# Shaping a minibinder against a HEPN domain-containing protein

The target is a HEPN domain-containing protein from Bacteroidales.

Target sequence: MSMNAEDIKAVVIYRKEKAYVTLREAEDMIATEHWNLAMQRLYYACFYMASALLISAGIKAHTHNGVIGQLGLNYVSKGHLTKEEGRLYSRLLQNRITGDYNDFFDFESEDVLPLIKPVKNLLAHLDDLIKLD

Starting binder sequence: HIDPNSPEGRKQLAALAARMQKLMEKFISLDDDEPEERDDAIGKVFIIMFQAMERFGFESPDEVINWFIDNGLVNKEDVDEFMAIAQR

Structure prediction before any mutation:
């Protein structure tokens, strides 16, 4: 029932790798000018890495809202992530909601391209916070 | 950034604070065996705080909460209880 330390480490590594694969998928969507899918992939890349961080820290989160809540509570409020990083994550989550619930809303290159470097920086920072030993 | 003391800014912040107050009351009322509803409430509270930071330039979630308390828009005792339960 409960996972041992080796199993937790394997899940964390898997989710961290999933985050980087998802970032590559976002880049592929950008290269083919699929802006809505690119935006969605940018969010999920951050979600998978944030989930890996929370699992590595023993912090439970059961939903998308749970992940941003725990990230805010345990990392942004405590100064481990910057205010800008918290705002970025929130913006990405909101963009996912907008894209999921508004069939006629289309993101464009001007919406996606400025987020690439901030997302890569956020992923690297979340990765650096993961402690497996 | 929107000026928090402008008429439009105060209207938007009051709406965000009212939503936050209701979410904190809901969270406090939930039992420990309702983890998905607790996740939903915590998440929505932090989403509100991040929206306020983005729209109005607040520096942290704590700054947002303190501004709401100082302006009588959320209940300080509920904020304290919310944070205590969320950190258990």

All structures and binding outcomes here are computed predictions, with no measurements behind them.

## The rim near target L73 and R87

Trial 1 changes Q to I at position 87, in binder helix 4. The likely effect is that binding gets neither stronger nor weaker. Q87 rests against target L73, whereas isoleucine only grazes it, so the more hydrophobic side chain finds little to bury. The starting design remains the running best.

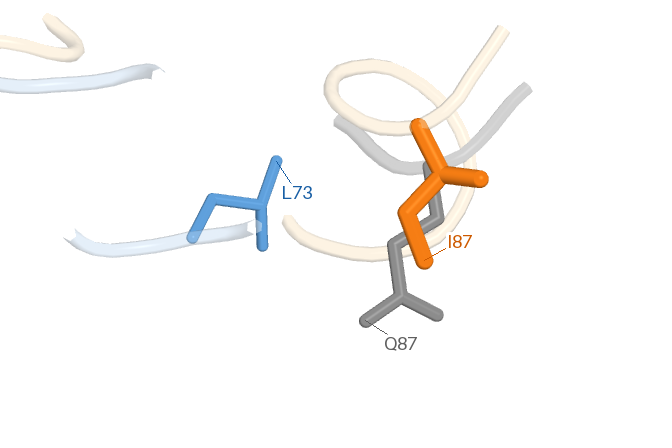
Q to I at position 87 beside target L73, with the old side chain gray, the new one orange and target residues blue. These views use one predicted model apiece and draw its polar contacts as dashes; a bond that most other predictions lack is treated as absent in the text.

In trial 2, with F to L at position 58, predicted engagement of the target persists unchanged. This binder loop residue brushes target K83 and R87 as phenylalanine, and only R87 as leucine. The ring apparently contributes little, and F58 stays.

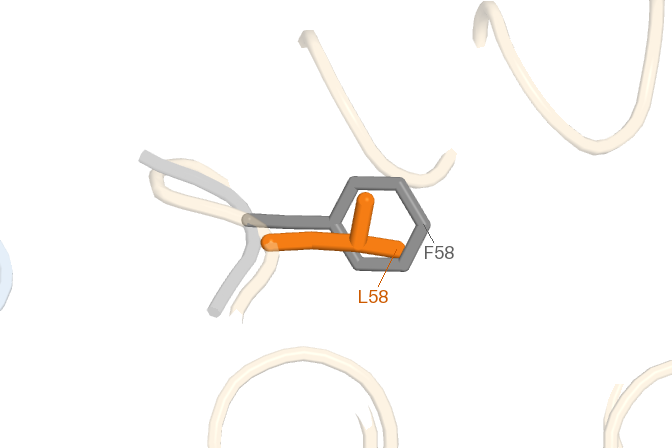
F to L at position 58, with no target residue near enough to draw.

## Helix 2 and the loop that follows it

For trial 3, G to D at position 43, the model gives severely impaired binding. G43, in binder helix 2, lies lightly against target N65, I68 and G69, but the aspartate variant cannot be placed reliably. Glycine lets helices approach closely, and a side chain here probably crowds them apart. G43 stays.

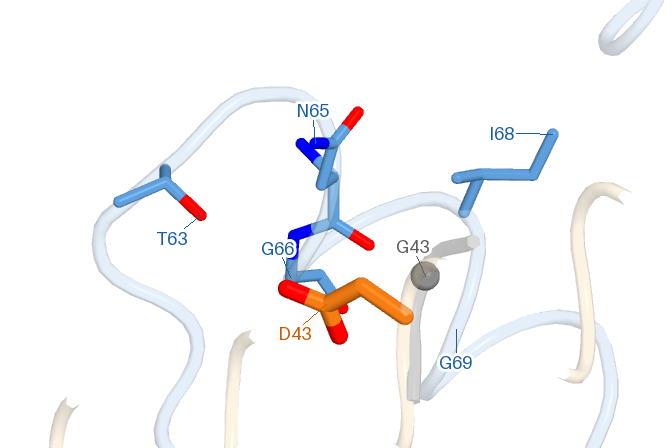
G to D at position 43, with target T63, N65, G66, I68 and G69.

When trial 4 introduces D to E at position 39 and F to I at position 58, predicted affinity holds. Binder D39 lies against target A61, H62, T63 and G66, hydrogen bonding to the backbone of H62 and T63. The longer glutamate keeps those bonds and adds another to H62, but stops packing against T63. Binder I58 only skims target R87, while binder P35, E36 and F46 lose contact with target H62, T63 and G69, respectively. Neither substitution is kept.

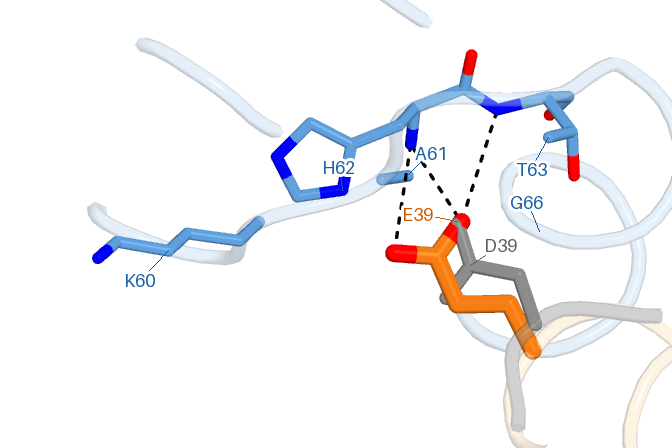
D to E at position 39, with target K60, A61, H62, T63 and G66.

No effect on affinity is expected from trial 5, F to E at position 58. Glutamate could in principle pair with target R87, but it hardly reaches it. Position 58 seems too peripheral for its chemistry to matter, and F58 stays.

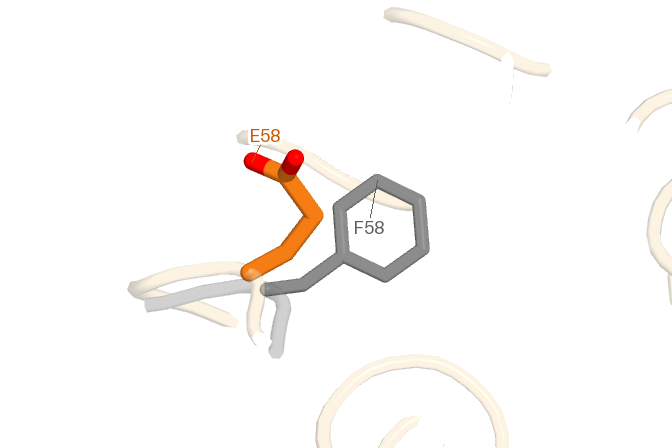
F to E at position 58, with no target residue within drawing range.

The likely effect of trial 6, E to Q at position 36, is that binding stays about as strong. Both side chains lean from binder helix 2 onto target T63, suggesting that this contact needs no charge. The running best is unchanged.

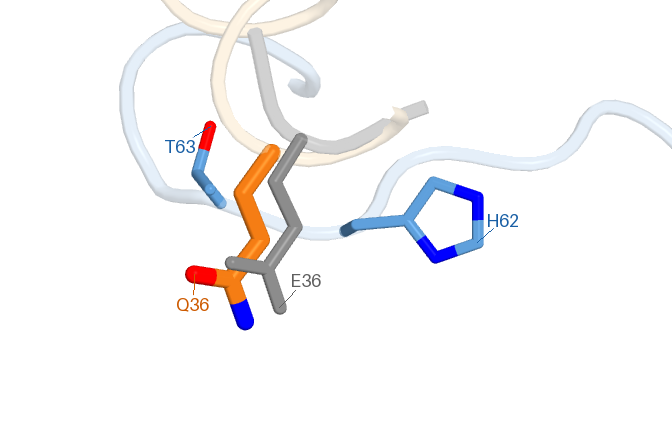
E to Q at position 36, near target H62 and T63.

With trial 7, G to S at position 43 and M to P at position 53, predicted engagement wanes sharply. No dependable bound arrangement emerges. Serine adds bulk where binder G43 approaches the target, while proline may distort helix 2 and removes the methionine lying against target K83 and R87. Either could be responsible, and both are discarded.

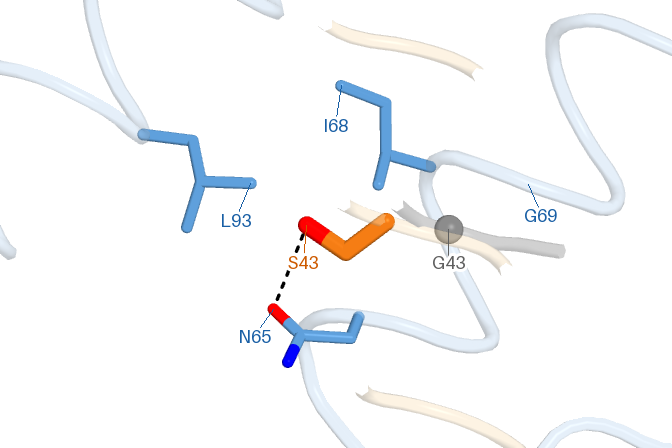
G to S at position 43, with target N65, I68, G69 and L93.

Trial 8 combines G to R at position 43 with I to L at position 47, and modelled binding is greatly impaired. Binder I47 normally meets target I68 and L93, but this variant has no trustworthy placement. Crowding by arginine would fit the other results at position 43, although leucine's share cannot be separated. Neither is kept.

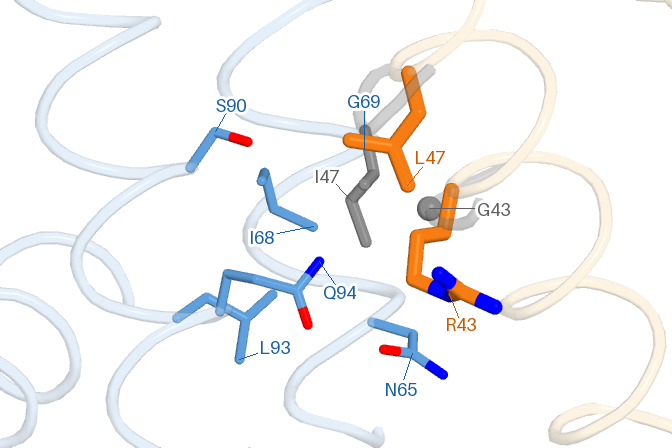
G to R at position 43 and I to L at position 47, with target N65, I68, G69, S90, L93 and Q94.

When trial 9 puts E to A at position 59 into the binder, predicted affinity holds. The loop glutamate forms a salt bridge with target K83, which alanine scarcely touches. Exposed charge pairs often add little because water competes for both partners, which may explain the tolerance. E59 stays.

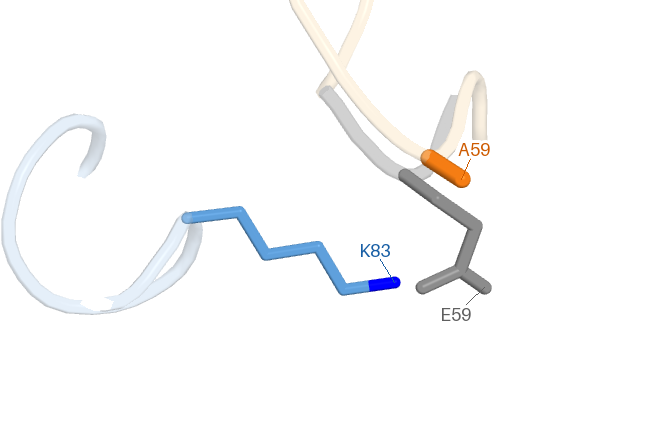
E to A at position 59, beside target K83.

## Helix 3 and the target H62 loop

The expected effect on affinity of trial 10, P to K at position 61, is detrimental. P61, in binder helix 3, sits against target V76, and with lysine the binder's placement becomes uncertain. A flexible, charged side chain is plausibly a poor partner for this nonpolar spot. The substitution is dropped.

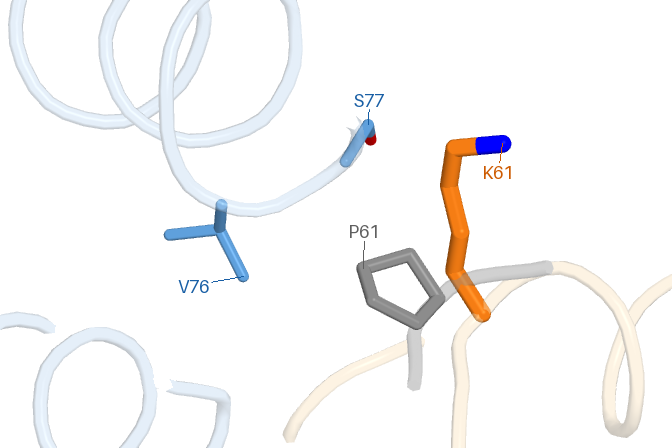
P to K at position 61, with target V76 and S77.

Trial 11 pairs D to N at position 39 with F to M at position 50, and binding is likely neither stronger nor weaker. Binder N39 trades the hydrogen bonds at target H62 and T63 for bonds to Q70 and the K60 backbone. Binder M50 keeps target G86 and S90 and adds R87, but gives up I68 and V76, which binder F46 picks up while leaving G69. Binder K44 reaches target N65, and binder P35 and E36 lose their contacts. The rearrangements may offset one another, and neither substitution is kept.

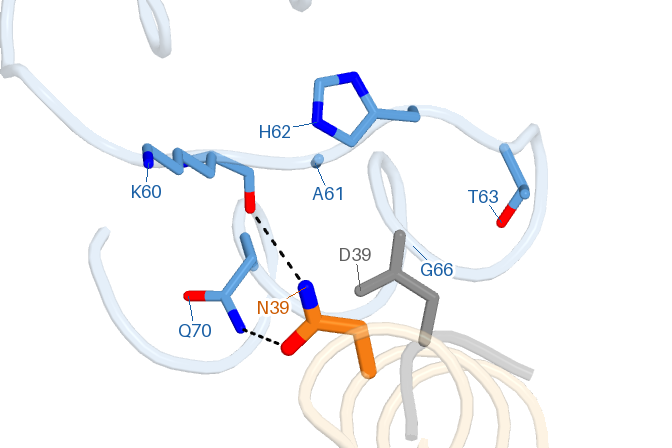
D to N at position 39, with target K60, A61, H62, T63, G66 and Q70.

In trial 12, P to T at position 35, computed engagement is essentially unchanged. Both small residues sit in binder helix 2 against target H62, so threonine seems to offer nothing new. The starting design is still the running best.

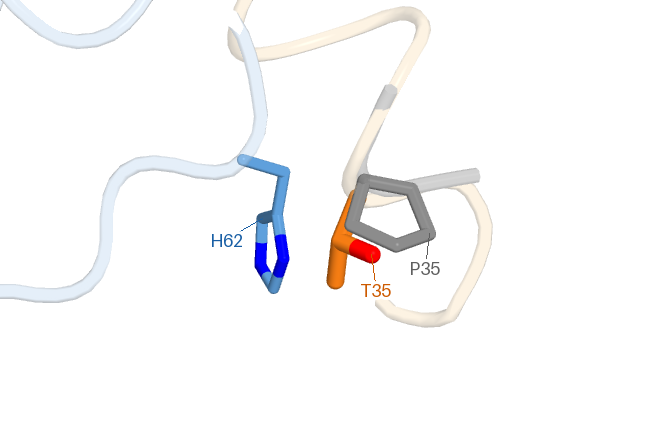
P to T at position 35, beside target H62.

## Helix 2 from target H62 to L73

For trial 13, I to F at position 42, the model gives greatly improved binding. Isoleucine reaches only target G69, whereas phenylalanine extends across G69, Q70 and L73. A glycine leaves a shallow patch on a helix, which a flat ring may cover well. Binder I47 gains contact with target N65, while binder E36 stops packing against target T63, and D39 against T63 and G66. This variant becomes the running best.

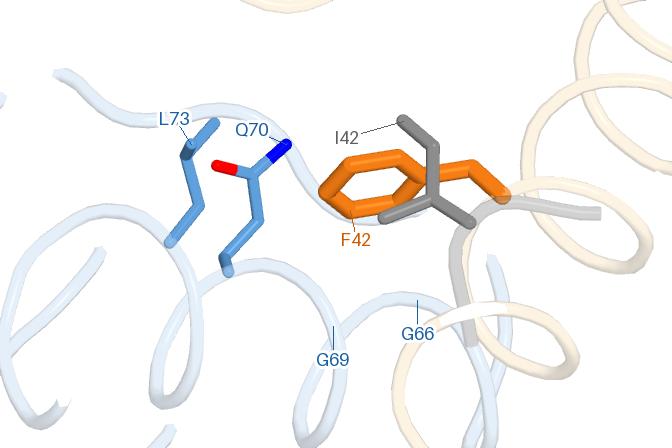
I to F at position 42, with target G66, G69, Q70 and L73.

When trial 14 introduces F to N at position 42, predicted affinity falls steeply. Asparagine only skims target G69 and Q70 and misses L73, so it is probably too short and polar to cover the patch. Binder I47 also loses target N65, although binder D39 regains G66. F42 stays.

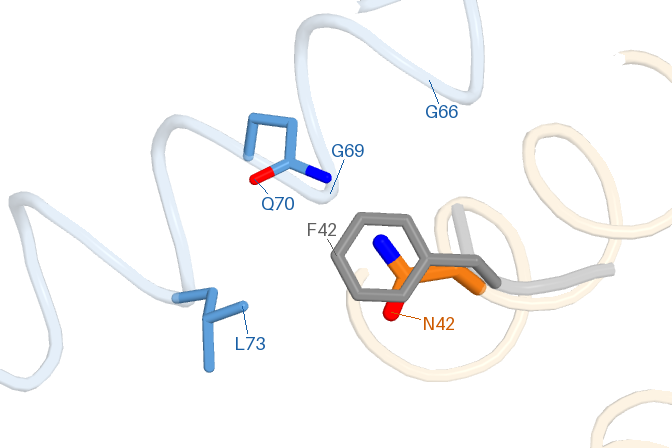
F to N at position 42, with target G66, G69, Q70 and L73.

Trial 15 makes H to W at position 1 and P to Y at position 35, and the expected effect on affinity is beneficial. Neither residue at binder position 1 contacts the target consistently. Tyrosine, like proline, lies against target H62, and its ring may give the histidine a broader surface. The paired test cannot assign credit, however. Both substitutions join F42 in the running best.

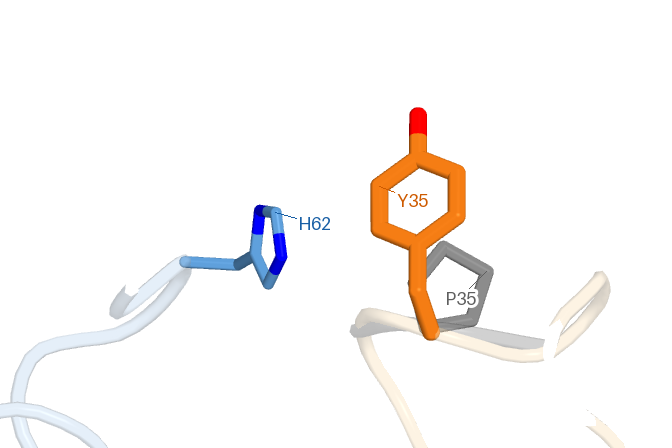
P to Y at position 35, beside target H62.

The likely effect of trial 16, D to T at position 39, is that binding gets much weaker. In the running best, binder D39 hydrogen bonds to target T63 and to the backbone of H62 and T63. Threonine makes none of these bonds and merely brushes target T63, N65 and G66, while binder I47 loses N65. Glutamate and asparagine, tolerated in earlier paired trials, both find hydrogen bonds, so polar reach may matter more than charge. D39 stays.

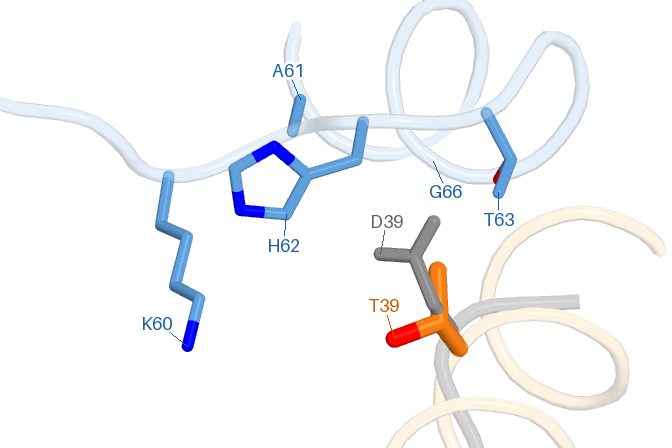
D to T at position 39, with target K60, A61, H62, T63 and G66.

With trial 17, F to M at position 42, predicted engagement drops sharply. Methionine still meets target G69, Q70 and L73, so its partners alone do not explain the loss. As with asparagine, binder I47 loses target N65 and binder D39 regains G66. The rigid ring may seat the helix in a way that a flexible chain cannot, and F42 is retained.

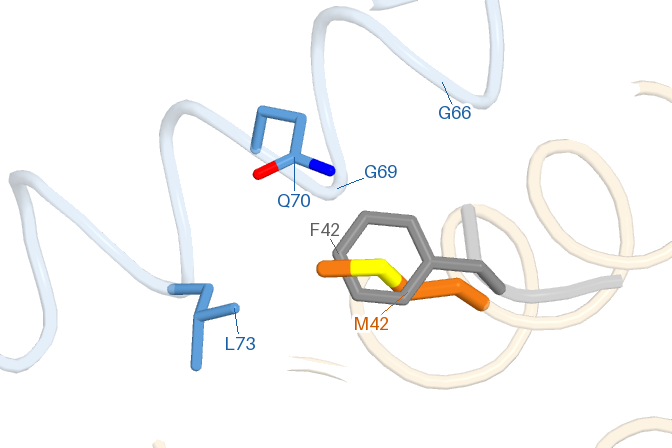
F to M at position 42, with target G66, G69, Q70 and L73.

## Helices 3 and 4

For trial 18, P to F at position 61, the model gives improved binding. Proline meets only target V76, while phenylalanine covers G72, V76 and S77. Taken with the lysine result, this suggests a site that favors a broad nonpolar surface. Binder F50 gains contact with target R87 as binder M53 loses it, and binder E59 no longer packs against target K83. F61 enters the running best.

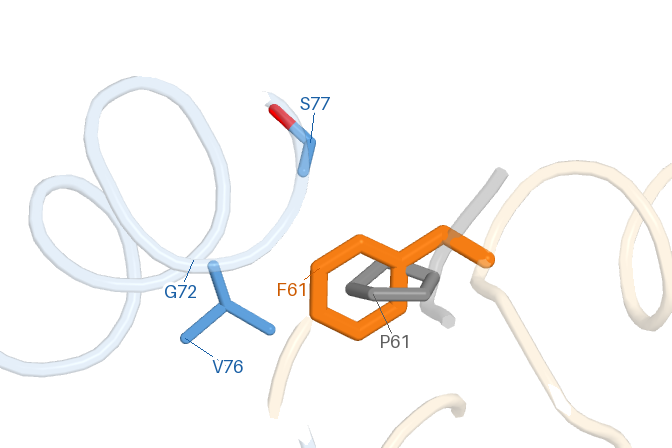
P to F at position 61, with target G72, V76 and S77.

When trial 19 puts Q to P at position 87 into the binder, predicted affinity falls. Packing against target L73 gives way to a backbone hydrogen bond with target Q70, and binder E36 regains target T63. Because isoleucine is tolerated earlier with little L73 contact, the likelier cause is that proline disturbs helix 4. Q87 stays.

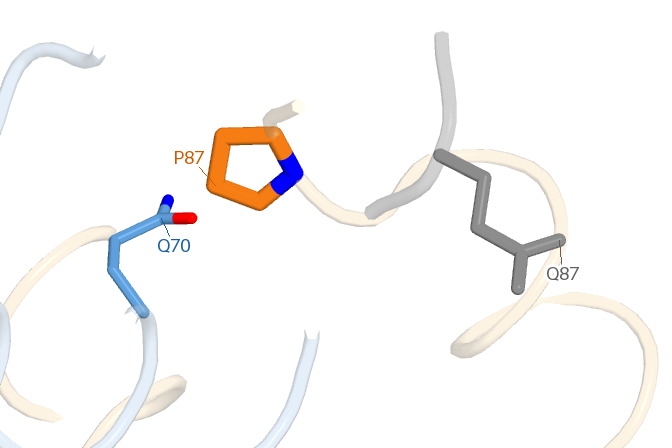
Q to P at position 87 near target Q70, with the old binder overlaid on the new pose.

## What this target wants from a binder

The best design overall comes from trial 18 and carries W1, Y35, F42 and F61. Its interface is confidently modelled, and it is predicted to bind far better than the starting design.

Final binder sequence: WIDPNSPEGRKQLAALAARMQKLMEKFISLDDDEYEERDDAFGKVFIIMFQAMERFGFESFDEVINWFIDNGLVNKEDVDEFMAIAQR

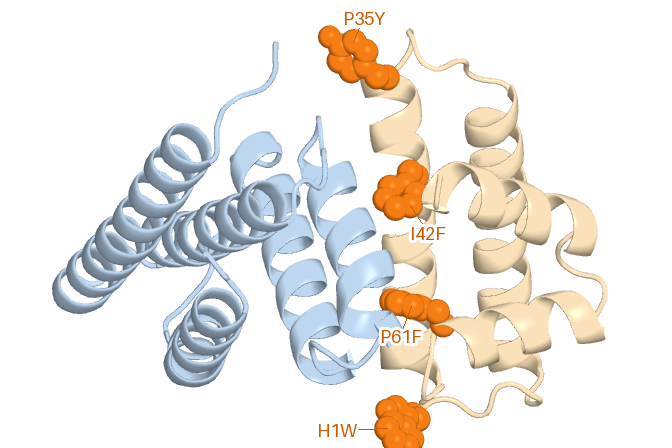
The final complex, with the target pale blue, the binder pale orange and side chains that differ from the start as orange spheres.

The predictions favor aromatic rings over the target helix that carries G69, G72, L73 and V76. Binder F42 and F61 have the clearest support. F46, I47 and F50 complete the nonpolar face, though none is tested alone. Glycine is favored at binder position 43, where the helices come close.

At the target H62 loop, the predictions favor a side chain at binder position 39 that can reach hydrogen bond partners, as aspartate does, possibly helped by tyrosine at 35. Binder D40 hydrogen bonds to target N65 and binder E54 forms a salt bridge with target R91, but neither is varied. Binder positions 36, 58 and 59 tolerate the substitutions tried.

The choices to avoid, by these predictions, are added bulk at binder position 43, nonaromatic residues at 42, threonine at 39, lysine at 61, and proline at 87 and possibly 53.